# Designing a nanobody against a bacterial HPt domain

The target is an HPt domain-containing protein from Rhodobacterales, and the sequence used here may be just one domain of it. The site lies on its helices, where nonpolar side chains sit among acidic and basic ones.

Target sequence: MRAENVVALRLCEQIRQDAEPIAAIYRDLGTASAEHVVSRALGELALAMAGLADRVRAHDLADLDRQLRRLQGMAGPLGMVSLAEVAGDVRVCLTRADVTAFAAVWARLLRVAERSLSADTDLLDQTI

Starting nanobody (VHH): DVQLVESGGGLVQAGGSLRLSCAASGFTIDDSLMYWGRQAPGKGREWVSGILFVFGVTAYAKSVKGRFTISRDNAKNTLYLQMNNLKPEDTALYYCARRDPNDPSELYWGQGTQVTVSS

Predicted structure:
């Protein structure tokens, strides 16, 4: 009897984070300064994501590609691999004018962003 | 090809000011953690001030906060350090440094520029 395949449990999308970029900031700047700059950067990312969500909800797509490029440039350097990737996938949907794929990938972006920001916030909460 | 070239160092009296520059090439400075470090004779390297990626968030070592200001000009791809109210203990070789988040095991330093503060 062969094992045909393993049905992967897909209850939620896996989030890939690379911890090394943030760890390197801590090594370079020390704990207090790193917490300061990382906390502010995560706050700016969260605001950028909320702004994107507001624009899409208002059907304001004229500048969406540029804003997604900006989001990638914020997420990548913090090691938020999945977030940067899905933002890129949304941009591909915009390039192809694929409305159905856009809706699906946009919903994925919202989920990945929420999960990514929650994970990094937990890291910051460990400092007492 | 990554290159960091510091300039603007020199001899200055205590209480004086200098402005350091770091011309960067081979990458865009708002894509990296950029910082100034220094090394005094016979001592280890010490970070001085940093500026974070596209965010532009700045941080300073306690010994320089309020006296030094990091800034950048993205159009010129140049990092700056304005140093005011200089003290003899600020005497060091000052270098700019880059940590690429896409290859965080890599830390690149420029050759540095000497700052000497006489009493």
């Amino acid at each position: 009897m062969r094992a045909e395949n393993v049905v992967a449990l897909r209850l939620c999308e896996q989030i890939r984070q690379d911890a090394e970029p943030i760890a390197a900031i801590y090594r370079d700047l020390g704990t207090a300064s790193a917490e300061h700059v990382v906390s502010r950067a995560l706050g700016e990312l969260a605001l950028a994501m909320a702004g994107l969500a507001d624009r899409v909800r208002a059907h304001d797509l004229a500048d969406l590609d540029r804003q997604l490029r900006r989001l990638q440039g914020m997420a990548g350097p913090l090691g938020m691999v999945s977030l940067a990737e899905v933002a890129g996938d949304v941009r591909v949907c915009l390039t192809r004018a694929d409305v159905t794929a856009f809706a699906a990938v946009w919903a994925r972006l919202l989920r990945v962003a929420e999960r990514s920001l929650s994970a990094d916030t937990d890291l910051l909460d460990q400092t007492i | 090809d990554v290159q960091l070239v510091e300039s603007g160092g020199g001899l200055v009296q205590a209480g004086g000011s200098l402005r350091l520059s770091c011309a960067a090439s081979g990458f865009t400075i708002d894509d990296s953690l950029m910082y100034w470090g220094r090394q005094a004779p016979g001592k280890g390297r010490e970070w001085v001030s940093g500026i974070l990626f596209v965010f532009g968030v700045t941080a300073y070592a306690k010994s320089v906060k309020g006296r030094f200001t990091i800034s950048r000009d993205n159009a010129k791809n140049t990092l700056y350090l304005q140093m005011n109210n200089l003290k003899p203990e600020d005497t060091a070789l000052y270098y700019c440094a880059r940590r690429d988040p896409n290859d965080p095991s890599e830390l690149y330093w420029g050759q540095g520029t000497q700052v000497t503060v006489s009493s």

All structures and binding outcomes here are computational estimates, and none has been measured. Numbering runs sequentially along each chain and follows no antibody scheme.

In the starting model, the nanobody's CDR2 lies against target residues including Ile25, Val37, Met74 and Pro77. CDR1 meets Ile25 and Asp28, while CDR3 reaches Glu20, Pro21, Ala24, Asp28 and Pro77. The framework's Trp47 forms a hydrogen bond to the backbone of target Leu29. Each mutant is made from the best design so far, called the template, and compared with it.

1. Arginine goes in place of Asn102 in CDR3, and predicted affinity rises. Neither side chain makes a steady contact with the target, so the contacts do not explain the gain. Arg102 joins the template.

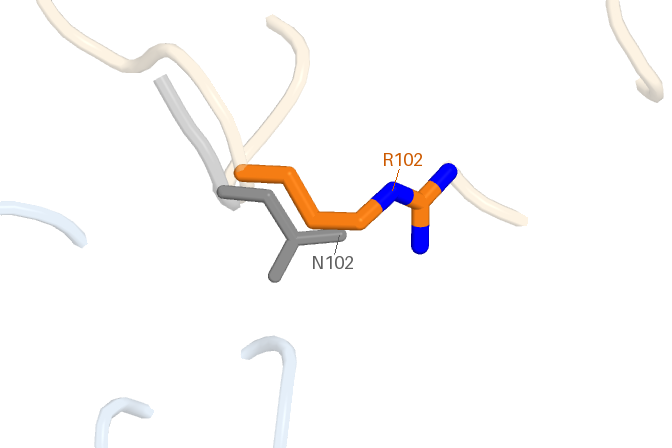
Arginine (orange) in place of Asn102 (gray), with no target residue, blue in these close-ups, near enough to draw. The close-ups each come from a single predicted structure, whose polar contacts are dashed; the text follows the consensus of the predictions, so the two can differ.

2. With threonine in place of Val54 in CDR2, the modelled interaction gets weaker. Valine rests against target Met74, whereas the similarly sized but more polar threonine only grazes Gly73 and Met74. Elsewhere, binder Leu33 loses target Asp28 and binder Phe55 loses target Leu78. These losses may outweigh what binder Tyr35 gains: a hydrogen bond to Asp28 and a contact with target Leu29. Valine stays.

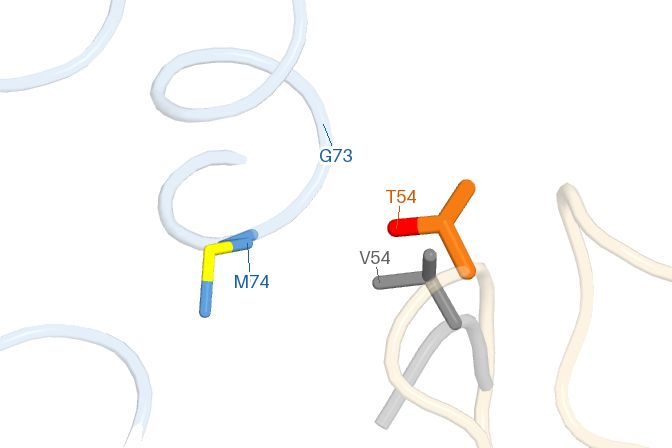
Threonine in place of Val54, beside target Gly73 and Met74.

3. Glutamine in place of Phe53 in CDR2 leaves predicted affinity about the same. The ring lies against target Ile25 and Pro77, while glutamine finds no lasting partner, though binder Val54 picks up target Gly73. The ring's contacts seem dispensable, but with no gain the template keeps phenylalanine.

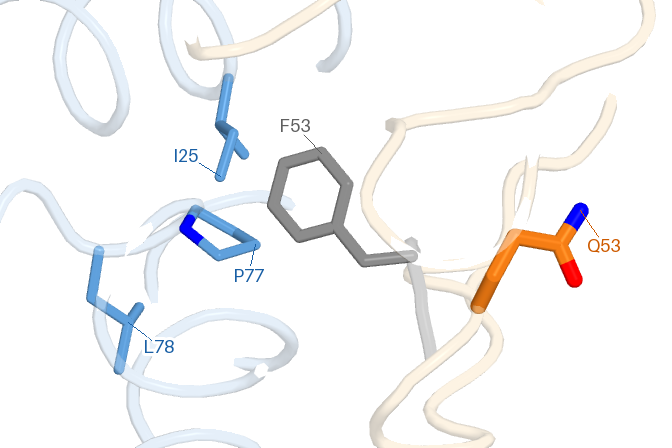
Glutamine in place of Phe53, with target Ile25, Pro77 and Leu78.

4. Lysine in place of Arg99 in CDR3 is predicted to destabilize the complex severely. Arginine touches target Ala24 and forms a salt bridge with Asp28, despite the like charge of target Arg27 nearby. The lysine mutant cannot be placed reliably on the target. Positive charge alone is apparently insufficient, perhaps because lysine lacks arginine's reach and its broad hydrogen-bonding head. Arg99 remains.

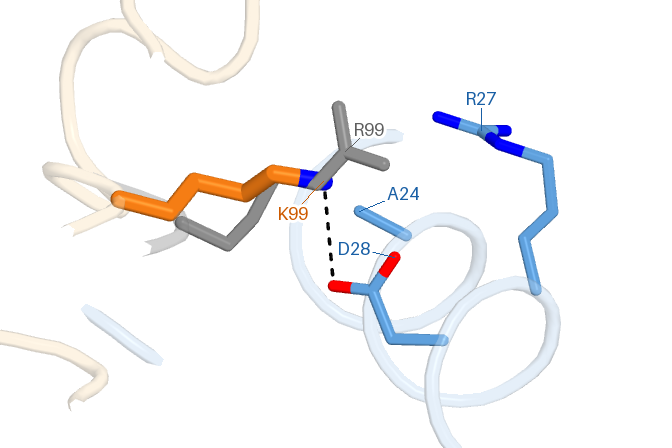
Lysine in place of Arg99, near target Ala24, Arg27 and Asp28.

5. With leucine in place of Pro101 in CDR3, predicted affinity rises sharply. Proline touches only Pro77 on the target, but leucine reaches Pro21 and Ile25 as well, and probably fills this nonpolar patch better. Its neighbours adjust too: binder Leu33 gains target Leu29 and binder Arg102 gains target Gly76, while CDR2's Phe53 leaves Ile25 and Pro77 and its Val54 loosens from Met74. Leu101 is carried forward.

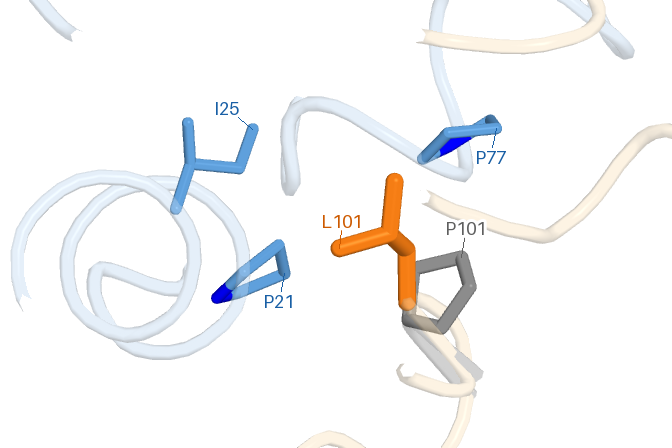
Leucine in place of Pro101, with target Pro21, Ile25 and Pro77.

6. This mutant has valine in place of Leu52 in CDR2 and aspartate in place of Leu101 in CDR3, a pair computed to be highly unfavorable. In the template, Leu52 covers target Ile25 and Val37, and Leu101 covers Pro21, Ile25 and Pro77. The mutant has no dependable bound arrangement. Shortening one side chain or bringing a charge to a nonpolar patch could each be costly, but the effects cannot be separated here. Neither change is kept.

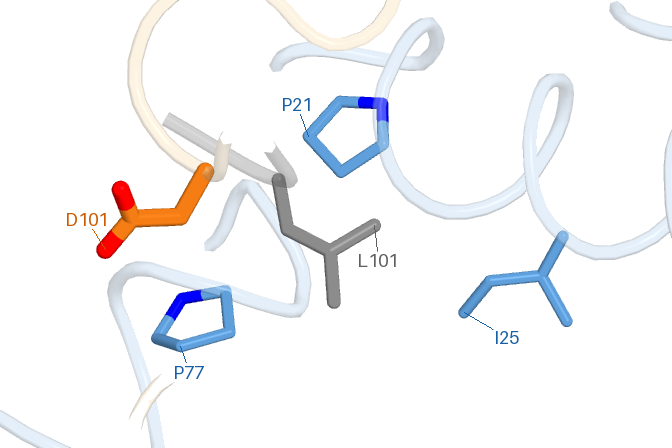
Aspartate in place of Leu101, laid onto the template's pose beside target Pro21, Ile25 and Pro77.

7. Serine goes in place of Phe55 in CDR2, along with proline in place of Arg102 in CDR3. The modelled interaction gets much weaker. Phenylalanine nestles against target Ala41, Met74 and Leu78, whereas serine merely brushes Arg70 and Met74. Proline trades arginine's contact with target Gly76 for a faint touch on Gly76 and Pro77. Losing the large ring is a plausible cause, though neither change is tested alone. Both are dropped.

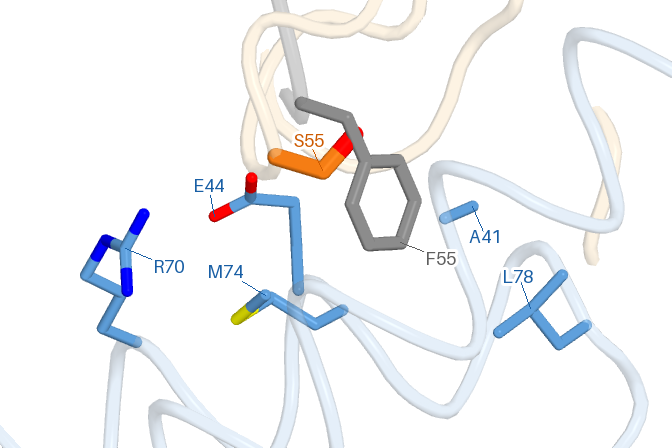
Serine in place of Phe55, with target Ala41, Glu44, Arg70, Met74 and Leu78.

8. Isoleucine in place of Val57 in CDR2 is computed to be roughly neutral. The larger side chain keeps valine's contacts with target Val37 and Arg40 and adds Ala41, but binder Leu52 loses target Ile25. Gain and loss may cancel, and the template is unchanged.

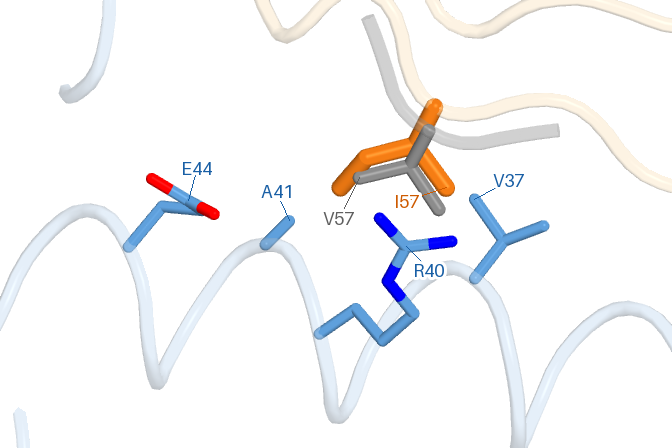
Isoleucine in place of Val57, with target Val37, Arg40, Ala41 and Glu44.

9. With tryptophan in place of Tyr35 in CDR1, predicted affinity holds about level. Both rings lean on target Asp28, and tryptophan adds a hydrogen bond to it. That bond may do little more than replace one to water. Tyrosine stays.

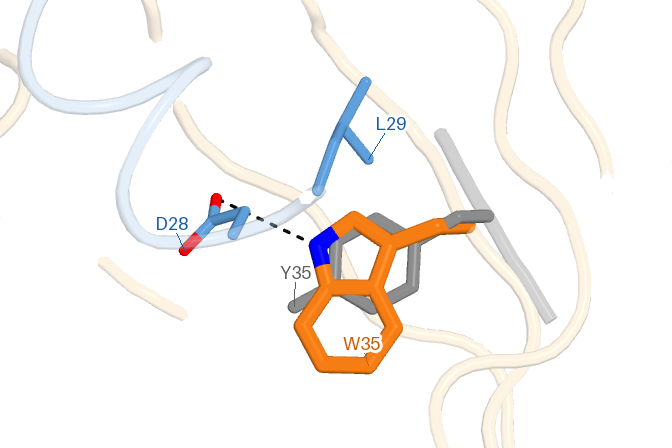
Tryptophan in place of Tyr35, beside target Asp28 and Leu29.

10. Leucine in place of Arg99 in CDR3 makes predicted affinity fall steeply. Leucine cannot reproduce the salt bridge to target Asp28, and no convincing complex emerges. Any relief of repulsion from target Arg27 seems too small to compensate. Together with the lysine result, this suggests a need for both arginine's charge and its shape, and the template retains it.

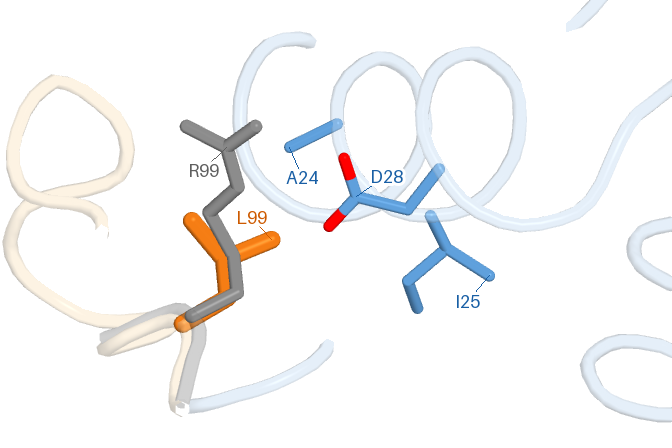
Leucine in place of Arg99, laid onto the template's pose near target Ala24, Ile25 and Asp28.

11. Arginine in place of Leu101 in CDR3 is computed to be strongly unfavorable. Leucine sits against target Pro21, Ile25 and Pro77, while the mutant's position on the target is uncertain. A long, charged side chain probably suits this patch poorly, since none of the three offers an opposite charge. Leucine remains.

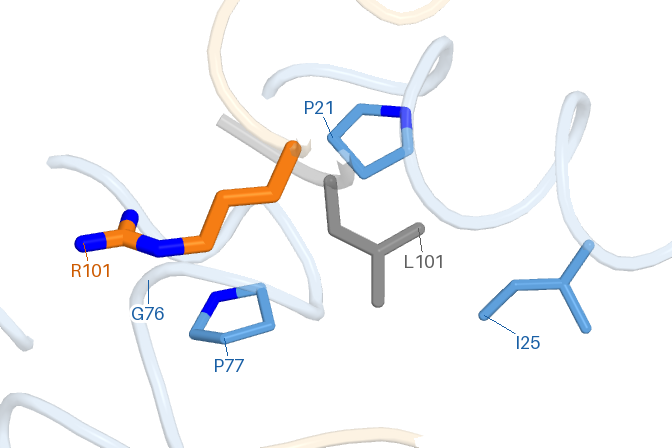
Arginine in place of Leu101, with target Pro21, Ile25, Gly76 and Pro77.

12. With proline in place of Leu52 in CDR2, the modelled interaction gets far weaker. Leucine contacts target Ile25 and Val37, but the mutant settles into no reliable binding mode. Proline has less reach and restricts the backbone, so it may both remove packing and distort the loop. The change is discarded.

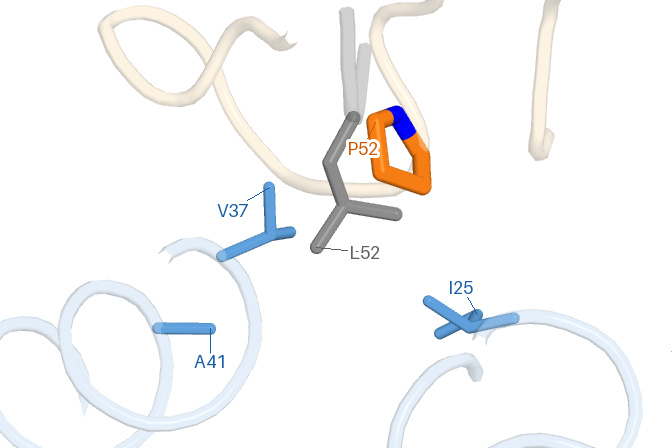
Proline in place of Leu52, with target Ile25, Val37 and Ala41.

13. Leucine in place of Ile29 in CDR1, together with isoleucine in place of Val57 in CDR2, is predicted to stabilize the complex. Ile57 adds target Ala41 and Glu44 to valine's Val37 and Arg40, while binder Leu52 again loses target Ile25. Binder position 29 has no steady target contact before or after. Because Ile57 alone is neutral on this same template, the CDR1 change appears to matter, by itself or in combination, though the contacts do not show how. Both changes enter the template.

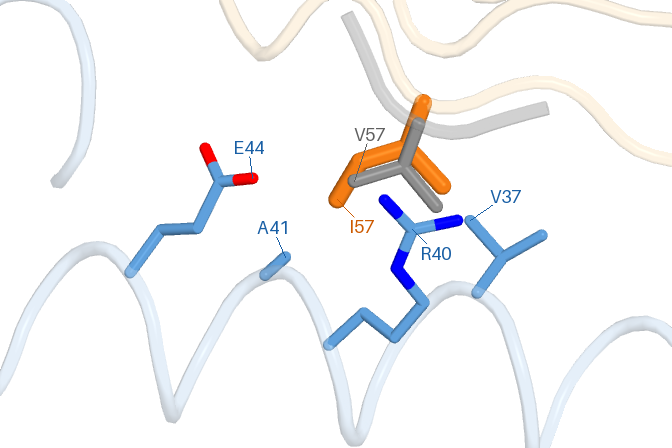
Isoleucine in place of Val57, beside target Val37, Arg40, Ala41 and Glu44.

14. Proline in place of Val54 in CDR2 makes little difference to predicted affinity. Valine now only skims target Gly73, Met74 and Pro77, and proline sits more firmly on Pro77. Binder Tyr35 gains a hydrogen bond to target Asp28, but Trp47 loses its bond to the target backbone and Leu101 loses target Pro21. The exchange looks even, and valine stays.

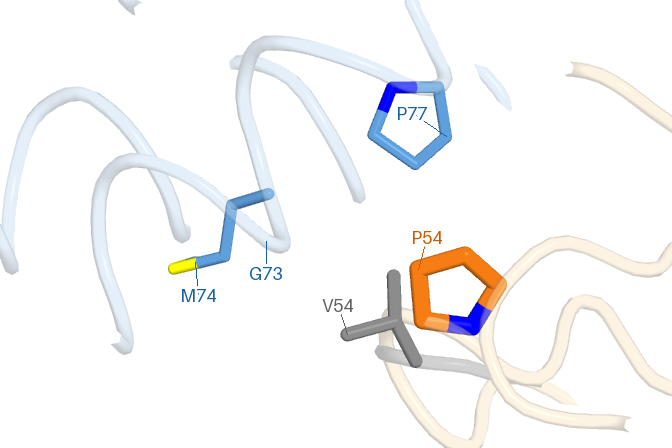
Proline in place of Val54, with target Gly73, Met74 and Pro77.

15. Tyrosine in place of Leu101 in CDR3 is predicted to destabilize the complex greatly. The ring keeps target Pro77 and adds Gly76 but gives up Pro21 and Ile25, and binder Leu33 loses target Leu29. Tyrosine may be too bulky and rigid for the space that leucine occupies. The template keeps leucine.

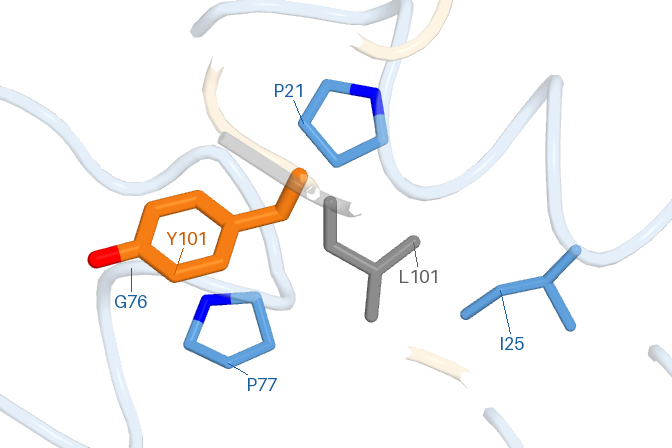
Tyrosine in place of Leu101, with target Pro21, Ile25, Gly76 and Pro77.

The best design overall is mutant 13, which carries leucine in place of Ile29, isoleucine in place of Val57, leucine in place of Pro101 and arginine in place of Asn102. Its predicted affinity is far above that of the starting nanobody, and its interface is modelled with confidence.

Final sequence: DVQLVESGGGLVQAGGSLRLSCAASGFTLDDSLMYWGRQAPGKGREWVSGILFVFGITAYAKSVKGRFTISRDNAKNTLYLQMNNLKPEDTALYYCARRDLRDPSELYWGQGTQVTVSS

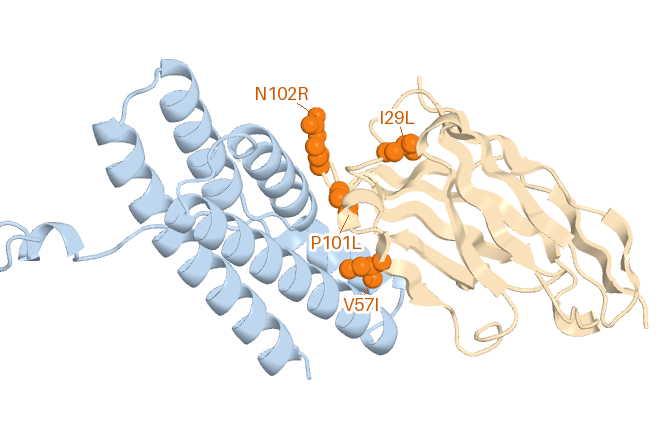
The whole final complex, with the target in pale blue, the binder in pale orange and the side chains that differ from the start as orange spheres.

Against this target, the predictions favor a CDR3 with arginine at 99, paired with target Asp28, and a medium-sized aliphatic side chain, leucine, at 101, spanning target Pro21, Ile25 and Pro77. In CDR2 they favor nonpolar bulk: Leu52 on target Val37, Phe55 against target Ala41, Met74 and Leu78, and valine or isoleucine at 57. The evidence for Phe55, and some of that for Leu52, comes from paired changes. Binder Leu33, Trp47 and Pro104, which are never varied, complete the interface along with an aromatic ring at 35. Arg102 and the pairing of binder Leu29 with Ile57 are also favored, for less clear reasons.

The predictions argue against lysine or leucine at 99, arginine, tyrosine and probably aspartate at 101, proline at 52 and threonine at 54. They also give little reason to pursue an extra contact or hydrogen bond for its own sake, since several mutants gain one with no rise in predicted affinity.